Interviewer: The starting design is a nanobody against a FAS1 domain-containing protein from Bacteroidales.

Target: MKKIAKQIKGWMTILIFMLSVSSCIQDNFWYSGVSNGKFDGSLLEYLEAPGHSYNWDSTALMVRHAGEEIVRIFEGNDPDLKEITFFGPTNHSIRRYMLEKGIKRVTDMDPTWCAAQLKRHIVKGKIYRDDVPAGKPATSGAAVGEGGKDYTTLAGNRIHLYTYKTDYNGVAEMGPVTLFGSSLDSPFGVKNFEELASTNIEPNNCVVHSLGYDFTLGNM

Nanobody: QVQLQESGGGLVQPGGSLRLSCAASGFTVGDYPMNWVRQAPGEGREWVSSITPIGGKTYYADSVKGRFTIARDNVKNTLYLLMDSLKSDDTAVYYCARDSQHDRDEDDDVFSWGQGTQVTVSS

This is the structural model for those sequences.
């Protein structure tokens, strides 16, 4: 009975998601919730919203698995964390970690480890892309390039961020302003993010910057 | 019923090439994130490569970049791993895996797996 009820719940979730996905899977789906940046709901509601399952389902489940402290932060209910920035590992980041570890389900991960990892992705206060100083990629042998700024997460690790205008049609610095980052205190050495995939997503009292496909959970 | 069946493994000398295939049924390979994962005897699993459903973007572990190519054929509903410049360290059972598009049920596995195909690189 419990297993049958879970299967029915899972199928209903899939049906709701499939309907939402079919209406939102157009080329613009990845950007439809970002057209003005605002989302009327908590960060957790954003991650769980219909149409967000492709990017955020495993992340949302990881948040719930991590326990009440983390859920409270993602709901916007932590009195000491009124505003945050989340550098969000997407489903792809989490699932790559799971493949490497042979983990079958998000809820098979250690919940204490999940909470610790999520704190490495959260900075107190709002950081919009345009608030980040201009900078350059690191050159060979350097941990960080010129410019940018270091930010300290809830876990105490440092994230280096910079904005950069990429090239356009072979003309230097005529492309869009893009946000780049590096995890400076990763257990695996400095880990660069090539580009953050989507920026300035705004649930209530939060800014989200989604990490690119190349990022693997645990490398922050 | 989701099914994945790998083939194309075998014995090859170092520097050789192989093409692995993963025939899929019960779903369309182009609609799901697809992965290759390998496991050497007595070792944990190692992610090898992934391909996204939208855009067909490809990703590789550092150990295989420049040597392996993931591809899919939506008409044949088949995932491929083209393996060049093989090394003894590539010896493993190779599995294909399909990601779920949904992860809202705590008791359900995220991946569907094939049975694997053995690749042996030996001089």
């Amino acid at each position: 009975m419990k297993k049958i009820a879970k299967q029915i719940k899972g199928w209903m979730t899939i049906l709701i998601f499939m309907l939402s996905v079919s209406s939102c899977i157009q080329d613009n789906f990845w950007y439809s919730g970002v057209s003005n940046g605002k989302f009327d709901g908590s960060l957790l509601e954003y991650l769980e919203a219909p149409g967000h399952s492709y990017n955020w389902d495993s992340t949302a489940l990881m948040v719930r698995h991590a326990g009440e402290e983390i859920v409270r932060i993602f709901e916007g209910n932590d009195p000491d964390l009124k505003e945050i920035t989340f550098f969000g590992p997407t489903n792809h980041s989490i699932r790559r970690y799971m493949l490497e570890k042979g983990i079958k389900r998000v809820t098979d991960m250690d919940p204490t480890w999940c909470a610790a990892q999520l704190k490495r992705h959260i900075v107190k206060g709002k950081i919009y892309r345009d608030d980040v100083p201009a900078g350059k990629p690191a050159t060979s042998g350097a941990a960080v390039g010129e410019g940018g700024k270091d930010y300290t997460t809830l876990a105490g690790n440092r994230i280096h961020l910079y904005t950069y205008k990429t090239d356009y049609n072979g003309v230097a610095e005529m492309g869009p302003v893009t946000l780049f980052g590096s995890s400076l205190d990763s257990p695996f050495g400095v880990k660069n993010f090539e580009e953050l995939a989507s920026t300035n997503i705004e649930p209530n009292n939060c800014v989200v910057h989604s990490l690119g496909y190349d990022f693997t959970l645990g490398n922050m | 019923q989701v099914q994945l069946q790998e083939s194309g493994g075998g014995l090859v000398q170092p520097g050789g090439s192989l093409r692995l295939s993963c025939a899929a049924s019960g779903f369309t390979v182009g609609d799901y994130p697809m992965n290759w994962v390998r496991q050497a005897p007595g070792e944990g699993r190692e992610w090898v490569s992934s391909i996204t459903p939208i855009g067909g973007k490809t990703y590789y572990a550092d150990s295989v970049k420049g040597r392996f190519t993931i591809a899919r054929d939506n008409v044949k509903n088949t995932l491929y791993l083209l393996m060049d410049s093989l090394k003894s360290d590539d010896t493993a059972v190779y599995y294909c895996a399909r990601d779920s598009q949904h992860d809202r049920d705590e008791d359900d596995d995220v991946f569907s797996w094939g049975q694997g195909t053995q690749v042996t690189v030996s001089s």

How does it sit?

Designer: Its CDR3 loop reaches across target helices, from Glu48 and Asp57 to Arg95, and along the loop around Lys104. CDR1 and framework residues gather around target Leu99, while CDR2 meets Tyr54 and Tyr213. Numbering is sequential along each chain, rather than by an antibody scheme. All structures and binding effects here are computed, and only experiments could confirm them.

Interviewer: What does D99W+R104H+F111E do?

Designer: Binder Asp99 touches target Arg95, Arg104 hydrogen-bonds to target Glu48 and Ser53, and Phe111 rests against target Arg95, Met98 and Leu99. Predicted affinity is lower than for the start, which remains the reference, our best design so far. No reliable pose emerges, and no single mutation can be blamed.

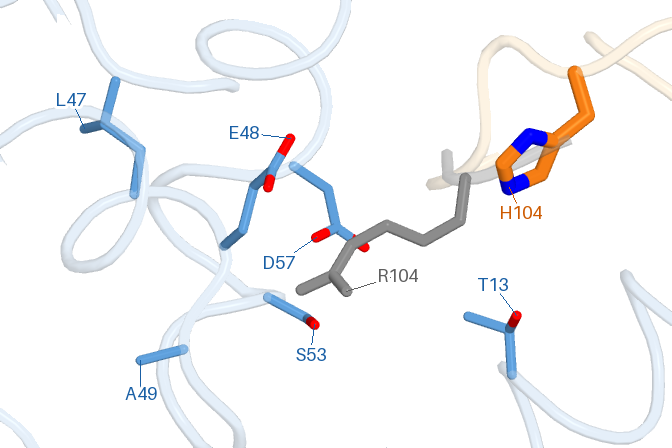
R104H overlaid on the earlier pose near target Glu48, Ser53 and Asp57, with the old side chain gray, the new orange and target residues blue. Each close-up shows one of several predicted models, with close polar atoms joined by dashes; the text follows the consensus of the predictions, so the two can differ.

Interviewer: And D99R alone?

Designer: Replacing the aspartate beside target Arg95 is predicted to weaken binding greatly. The binder cannot be placed with confidence, but repulsion between two arginines is a plausible cause.

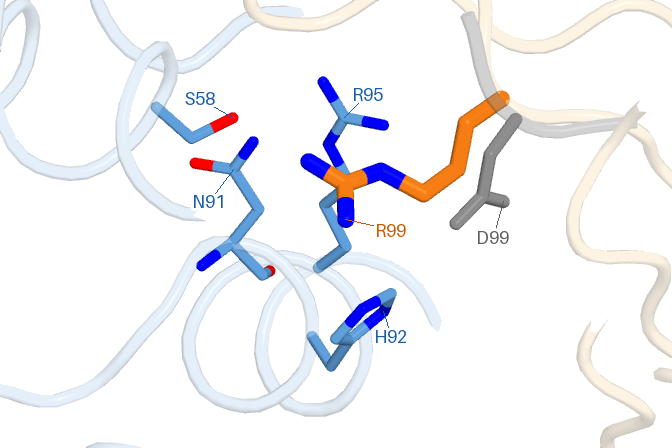
D99R overlaid on the earlier pose near target His92 and Arg95.

Interviewer: What about I54L?

Designer: Binder Ile54, in CDR2, has no stable target contact. Predicted affinity is essentially unchanged. Leucine finds no partner either.

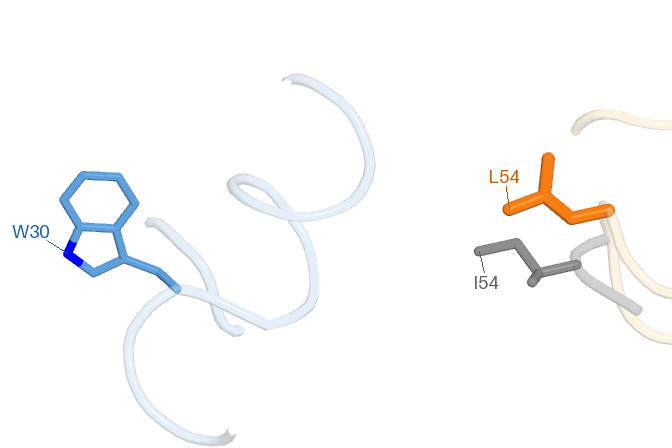
I54L with target Trp30.

Interviewer: And I54V?

Designer: Shortening that same isoleucine is neutral in the calculation. Valine also makes no lasting contact, which probably explains the tolerance.

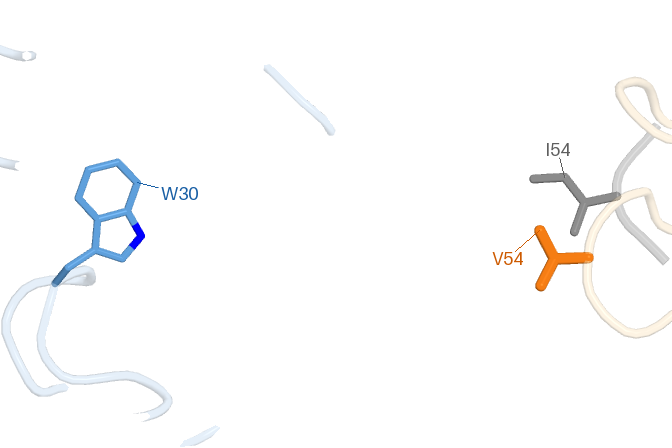
I54V with target Trp30.

Interviewer: How does T52A fare?

Designer: Thr52 in CDR2 lies against target Tyr213. Predicted binding stays about level. Alanine only grazes the ring, and binder Glu106 loses its backbone hydrogen bond to target Thr107, so neither contact seems decisive here.

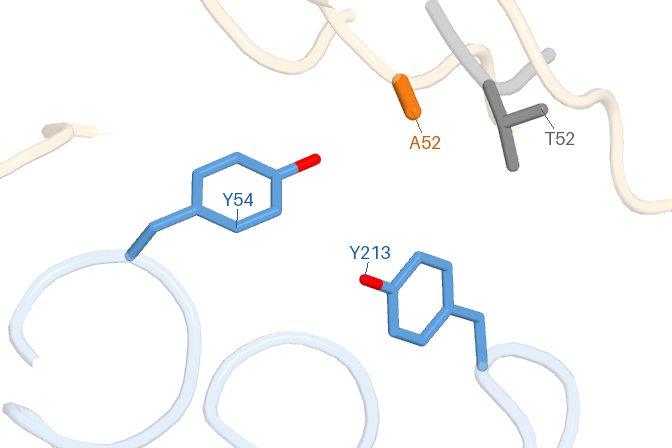
T52A with target Tyr54 and Tyr213.

Interviewer: What happens with S100A?

Designer: Ser100 in CDR3 hydrogen-bonds through its backbone to target Arg95. The mutation is favored by the calculation, and this design becomes the reference. Alanine keeps the same bond, so the contacts don't explain the gain.

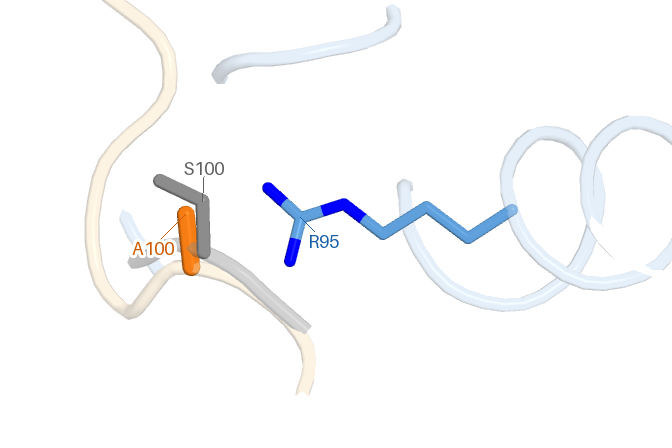
S100A beside target Arg95, with the old binder overlaid on the new pose.

Interviewer: Suppose we add I54G+D103N+D108E?

Designer: In the reference, binder Ile54 brushes target Tyr54. In CDR3, Asp103 hydrogen-bonds to target Asp57 and Ser58, and Asp108 skims target Lys104 and Arg105. Predicted affinity is higher, and all three mutations carry forward. Asn103 keeps those bonds, Gly54 and Glu108 make little contact, and binder Arg45 now meets target Gly102. Removing a negative charge beside Asp57 may help, though no design isolates that effect.

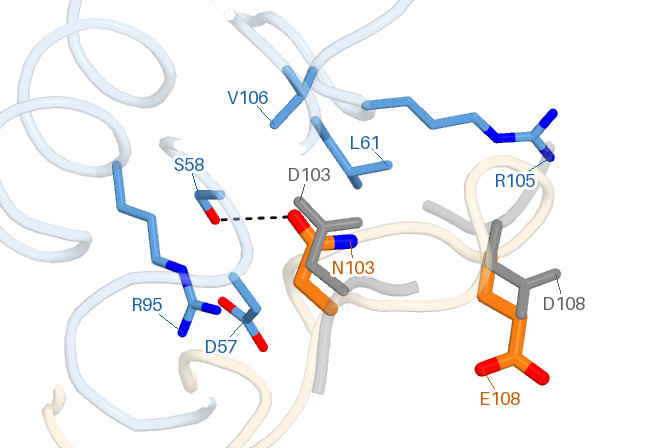
D103N+D108E with target Asp57, Ser58 and Arg105.

Interviewer: What about P33E?

Designer: Pro33 in CDR1 has no consistent partner. The mutation is predicted to strengthen binding and joins the reference. Glutamate hydrogen-bonds to target Tyr54, His92 and Tyr213, whose polar ring groups probably suit a carboxylate. Binder Asp99 also gains a salt bridge to target Arg95, and Trp47 a backbone hydrogen bond to target Glu100, while Thr52 eases away from target Tyr213.

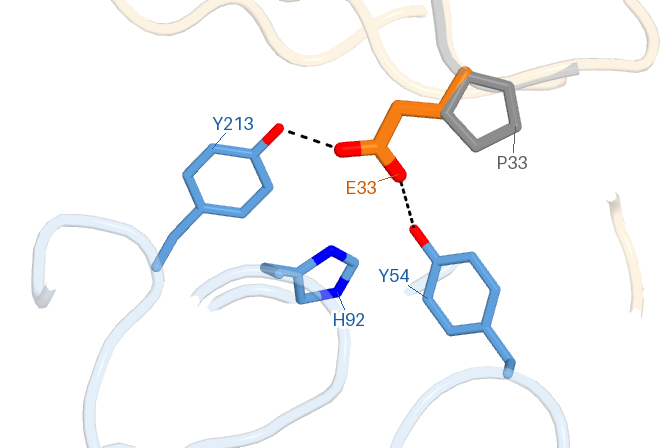
P33E among target Tyr54, His92 and Tyr213, with the old binder overlaid on the new pose.

Interviewer: And N35D?

Designer: Asn35 in CDR1 sits against target Leu99. Predicted affinity is much lower. Aspartate still touches the leucine, but burying a charge against a hydrophobic side chain is probably costly. Binder Glu33 also loses its bond to target Tyr54.

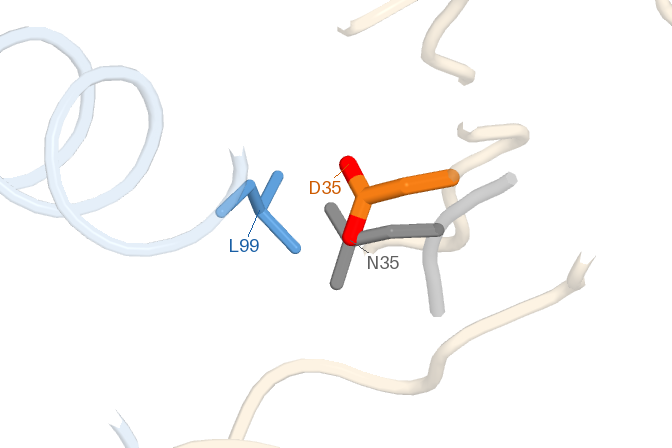
N35D beside target Leu99.

Interviewer: How does P53L+G55T+E106L compare?

Designer: In CDR2, Pro53 contacts target Tyr54 and Gly55 has no regular partner; in CDR3, the Glu106 backbone bonds to target Thr107. The combination is strongly disfavored by the calculation. Leu53 still meets Tyr54, Thr55 stays unengaged, and Leu106 trades the bond for contact with target Leu61. Hydrogen bonds from binder Glu33 to target Tyr213 and binder Arg104 to target Glu48 also disappear. These losses may explain the drop, but cannot be assigned to one mutation.

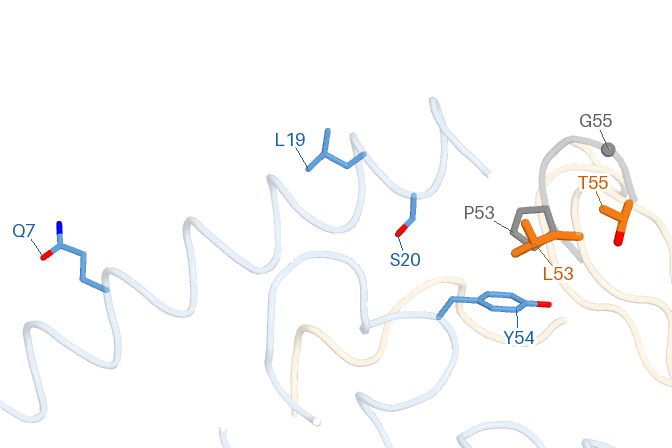
P53L+G55T with target Leu19, Ser20 and Tyr54.

Interviewer: What of T52N+A100D+E106Q?

Designer: Binder Thr52 lightly touches target Tyr54 and Tyr213, while Ala100 and Glu106 make backbone bonds to target Arg95 and Thr107. This design is predicted to weaken binding sharply. The pose moves, both backbone bonds go, and binder Glu33 loses its bonds to both tyrosines. Of the new residues, only Gln106 even grazes the target, at Leu61. The disruption could stem from any of the three.

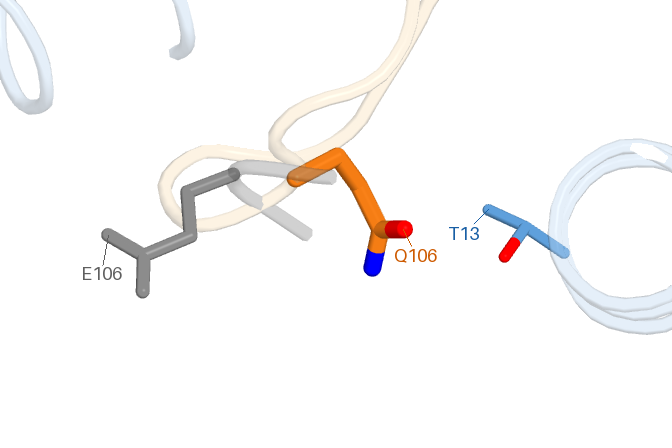
E106Q with target Thr13, with the old binder overlaid on the new pose.

Interviewer: And N35W+Y59I+D107Y?

Designer: Binder Asn35 touches target Leu99, Tyr59 in CDR2 meets target Tyr213, and Asp107 in CDR3 makes a backbone bond to target Arg105. Predicted affinity is far lower. Trp35 spreads across target Arg95, Arg96 and Leu99, Ile59 loses contact, and Tyr107 keeps the bond. The binder shifts, breaking Glu33's bond to Tyr213. Tryptophan's bulk might be responsible, but its effect isn't separated from the others.

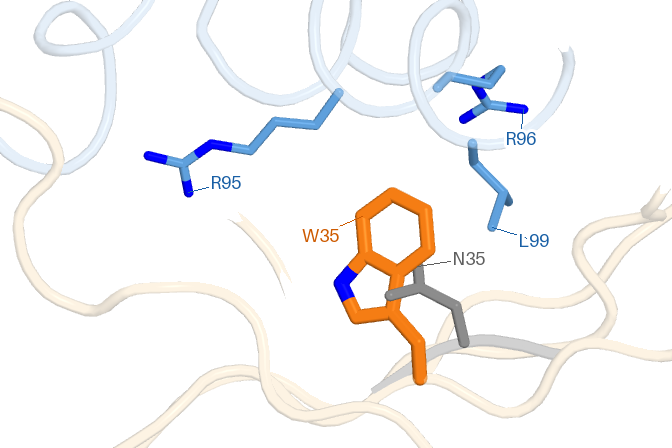
N35W with target Arg95, Arg96 and Leu99.

Interviewer: What does T52M do?

Designer: It replaces the threonine skimming target Tyr54 and Tyr213, and the calculation disfavors it. Methionine brushes target Tyr54 and His92, while binder Glu33 loses both tyrosine bonds. Since alanine was tolerated in the starting design, the trouble may be a long side chain crowding Glu33.

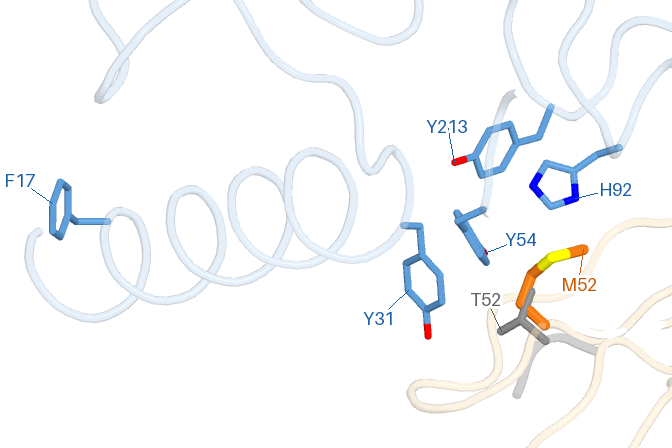
T52M with target Tyr54, His92 and Tyr213.

Interviewer: How about D109Y?

Designer: Asp109 in CDR3 lies against target Lys104 and forms a salt bridge with Arg105. The mutation is predicted to weaken binding severely. Tyrosine makes only glancing contacts and the pose changes, suggesting that this basic target loop prefers an acidic partner.

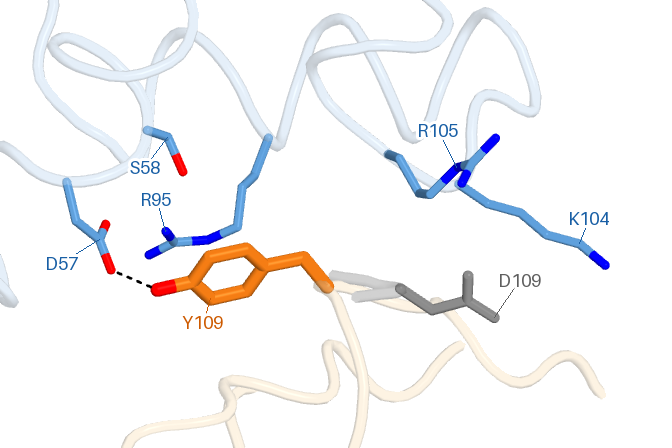
D109Y with target Ser58, Arg95, Lys104 and Arg105.

Interviewer: And D105K?

Designer: Asp105 in CDR3 has no persistent contact. Predicted affinity hardly moves. Lysine just reaches target Leu61, and the charge reversal is probably tolerated because it breaks no interface pairing.

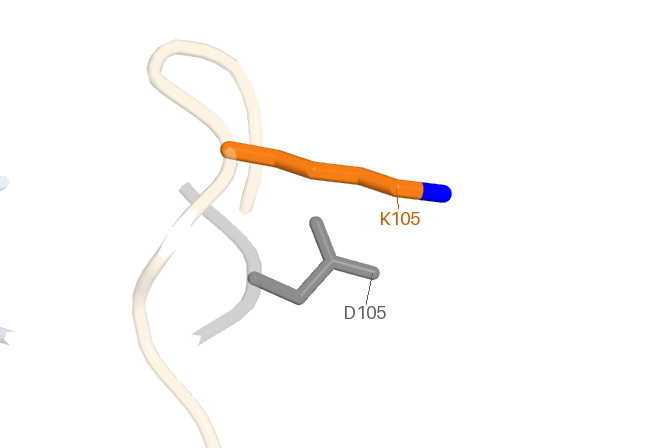
D105K, with no target residue close enough to draw.

Interviewer: What happens with V110I?

Designer: Val110 in CDR3 nestles against target Arg95 and Met98 and pairs backbone to backbone with Lys104. The calculation shows no clear preference, so valine stays. Isoleucine keeps those contacts in a shifted pose, where binder Asn103 gains target Leu61 and binder Arg104 loses target Glu48. Gains and losses may cancel.

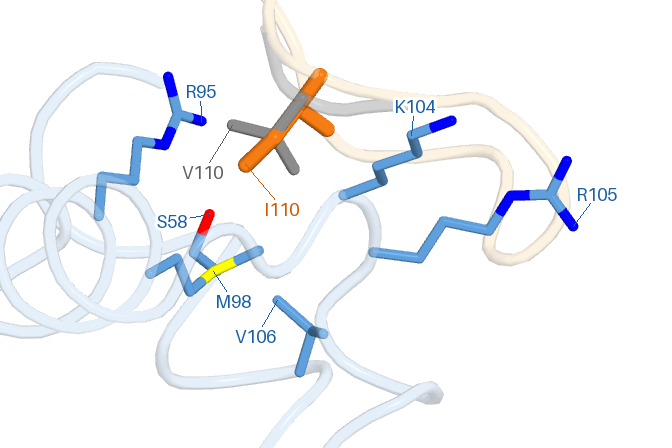
V110I with target Arg95, Met98 and Lys104.

Interviewer: And K57R?

Designer: Lys57 in CDR2 has no steady hold on the target. Predicted binding is about the same, presumably because arginine keeps the charge and is equally unengaged.

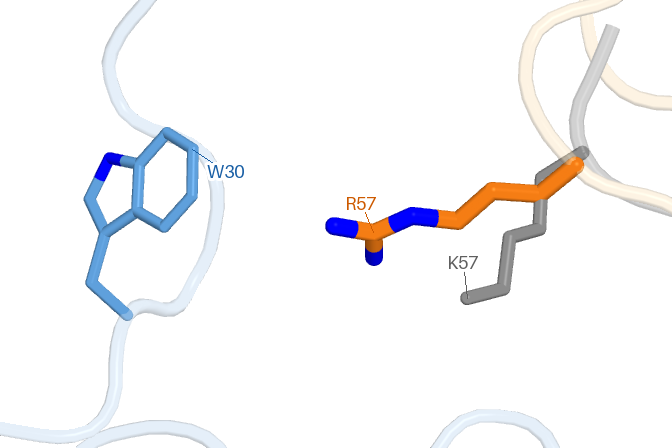
K57R with target Trp30, with the old binder overlaid on the new pose.

Interviewer: Which design ranks best overall?

Designer: The reference carrying P33E+I54G+S100A+D103N+D108E. Its predicted affinity is much higher than the start's, and its interface is modelled with confidence.

Its sequence: QVQLQESGGGLVQPGGSLRLSCAASGFTVGDYEMNWVRQAPGEGREWVSSITPGGGKTYYADSVKGRFTIARDNVKNTLYLLMDSLKSDDTAVYYCARDAQHNRDEDEDVFSWGQGTQVTVSS

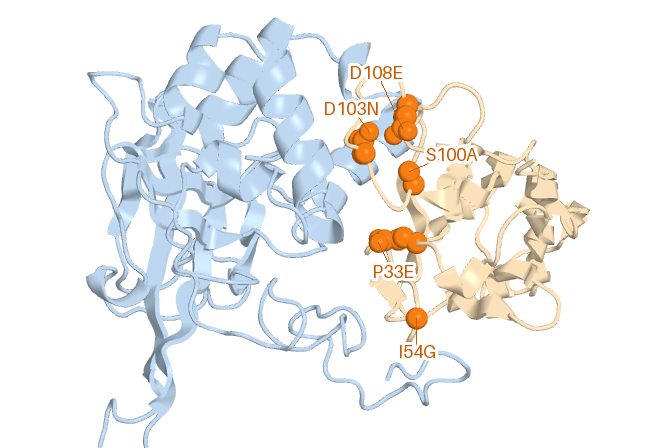
The whole final complex, with the target pale blue, the binder pale orange and side chains that differ from the start as orange spheres.

Interviewer: So what does this target want from a binder?

Designer: The predictions favor acidic side chains with specific partners: binder Glu33 among target Tyr54, His92 and Tyr213, Asp99 at target Arg95, and Asp109 at target Arg105. In the best model, hydrophobic binder residues Val37, Val110, Phe111 and Trp113 cover the target's Met98 and Leu99 patch, alongside neutral Asn35. Binder Arg104 reaches target Glu48, and CDR3 adds backbone hydrogen bonds at positions 100, 103, 106, 107 and 110. Alanine is favored over serine at 100, while asparagine at 103 is supported only in combination.

The calculations argue against a negative charge at binder position 35, a positive one at 99, a long side chain at 52, or an aromatic replacing Asp109. Binder positions 54, 57 and 105 make little contact, and the single mutations there leave predicted affinity about where it was.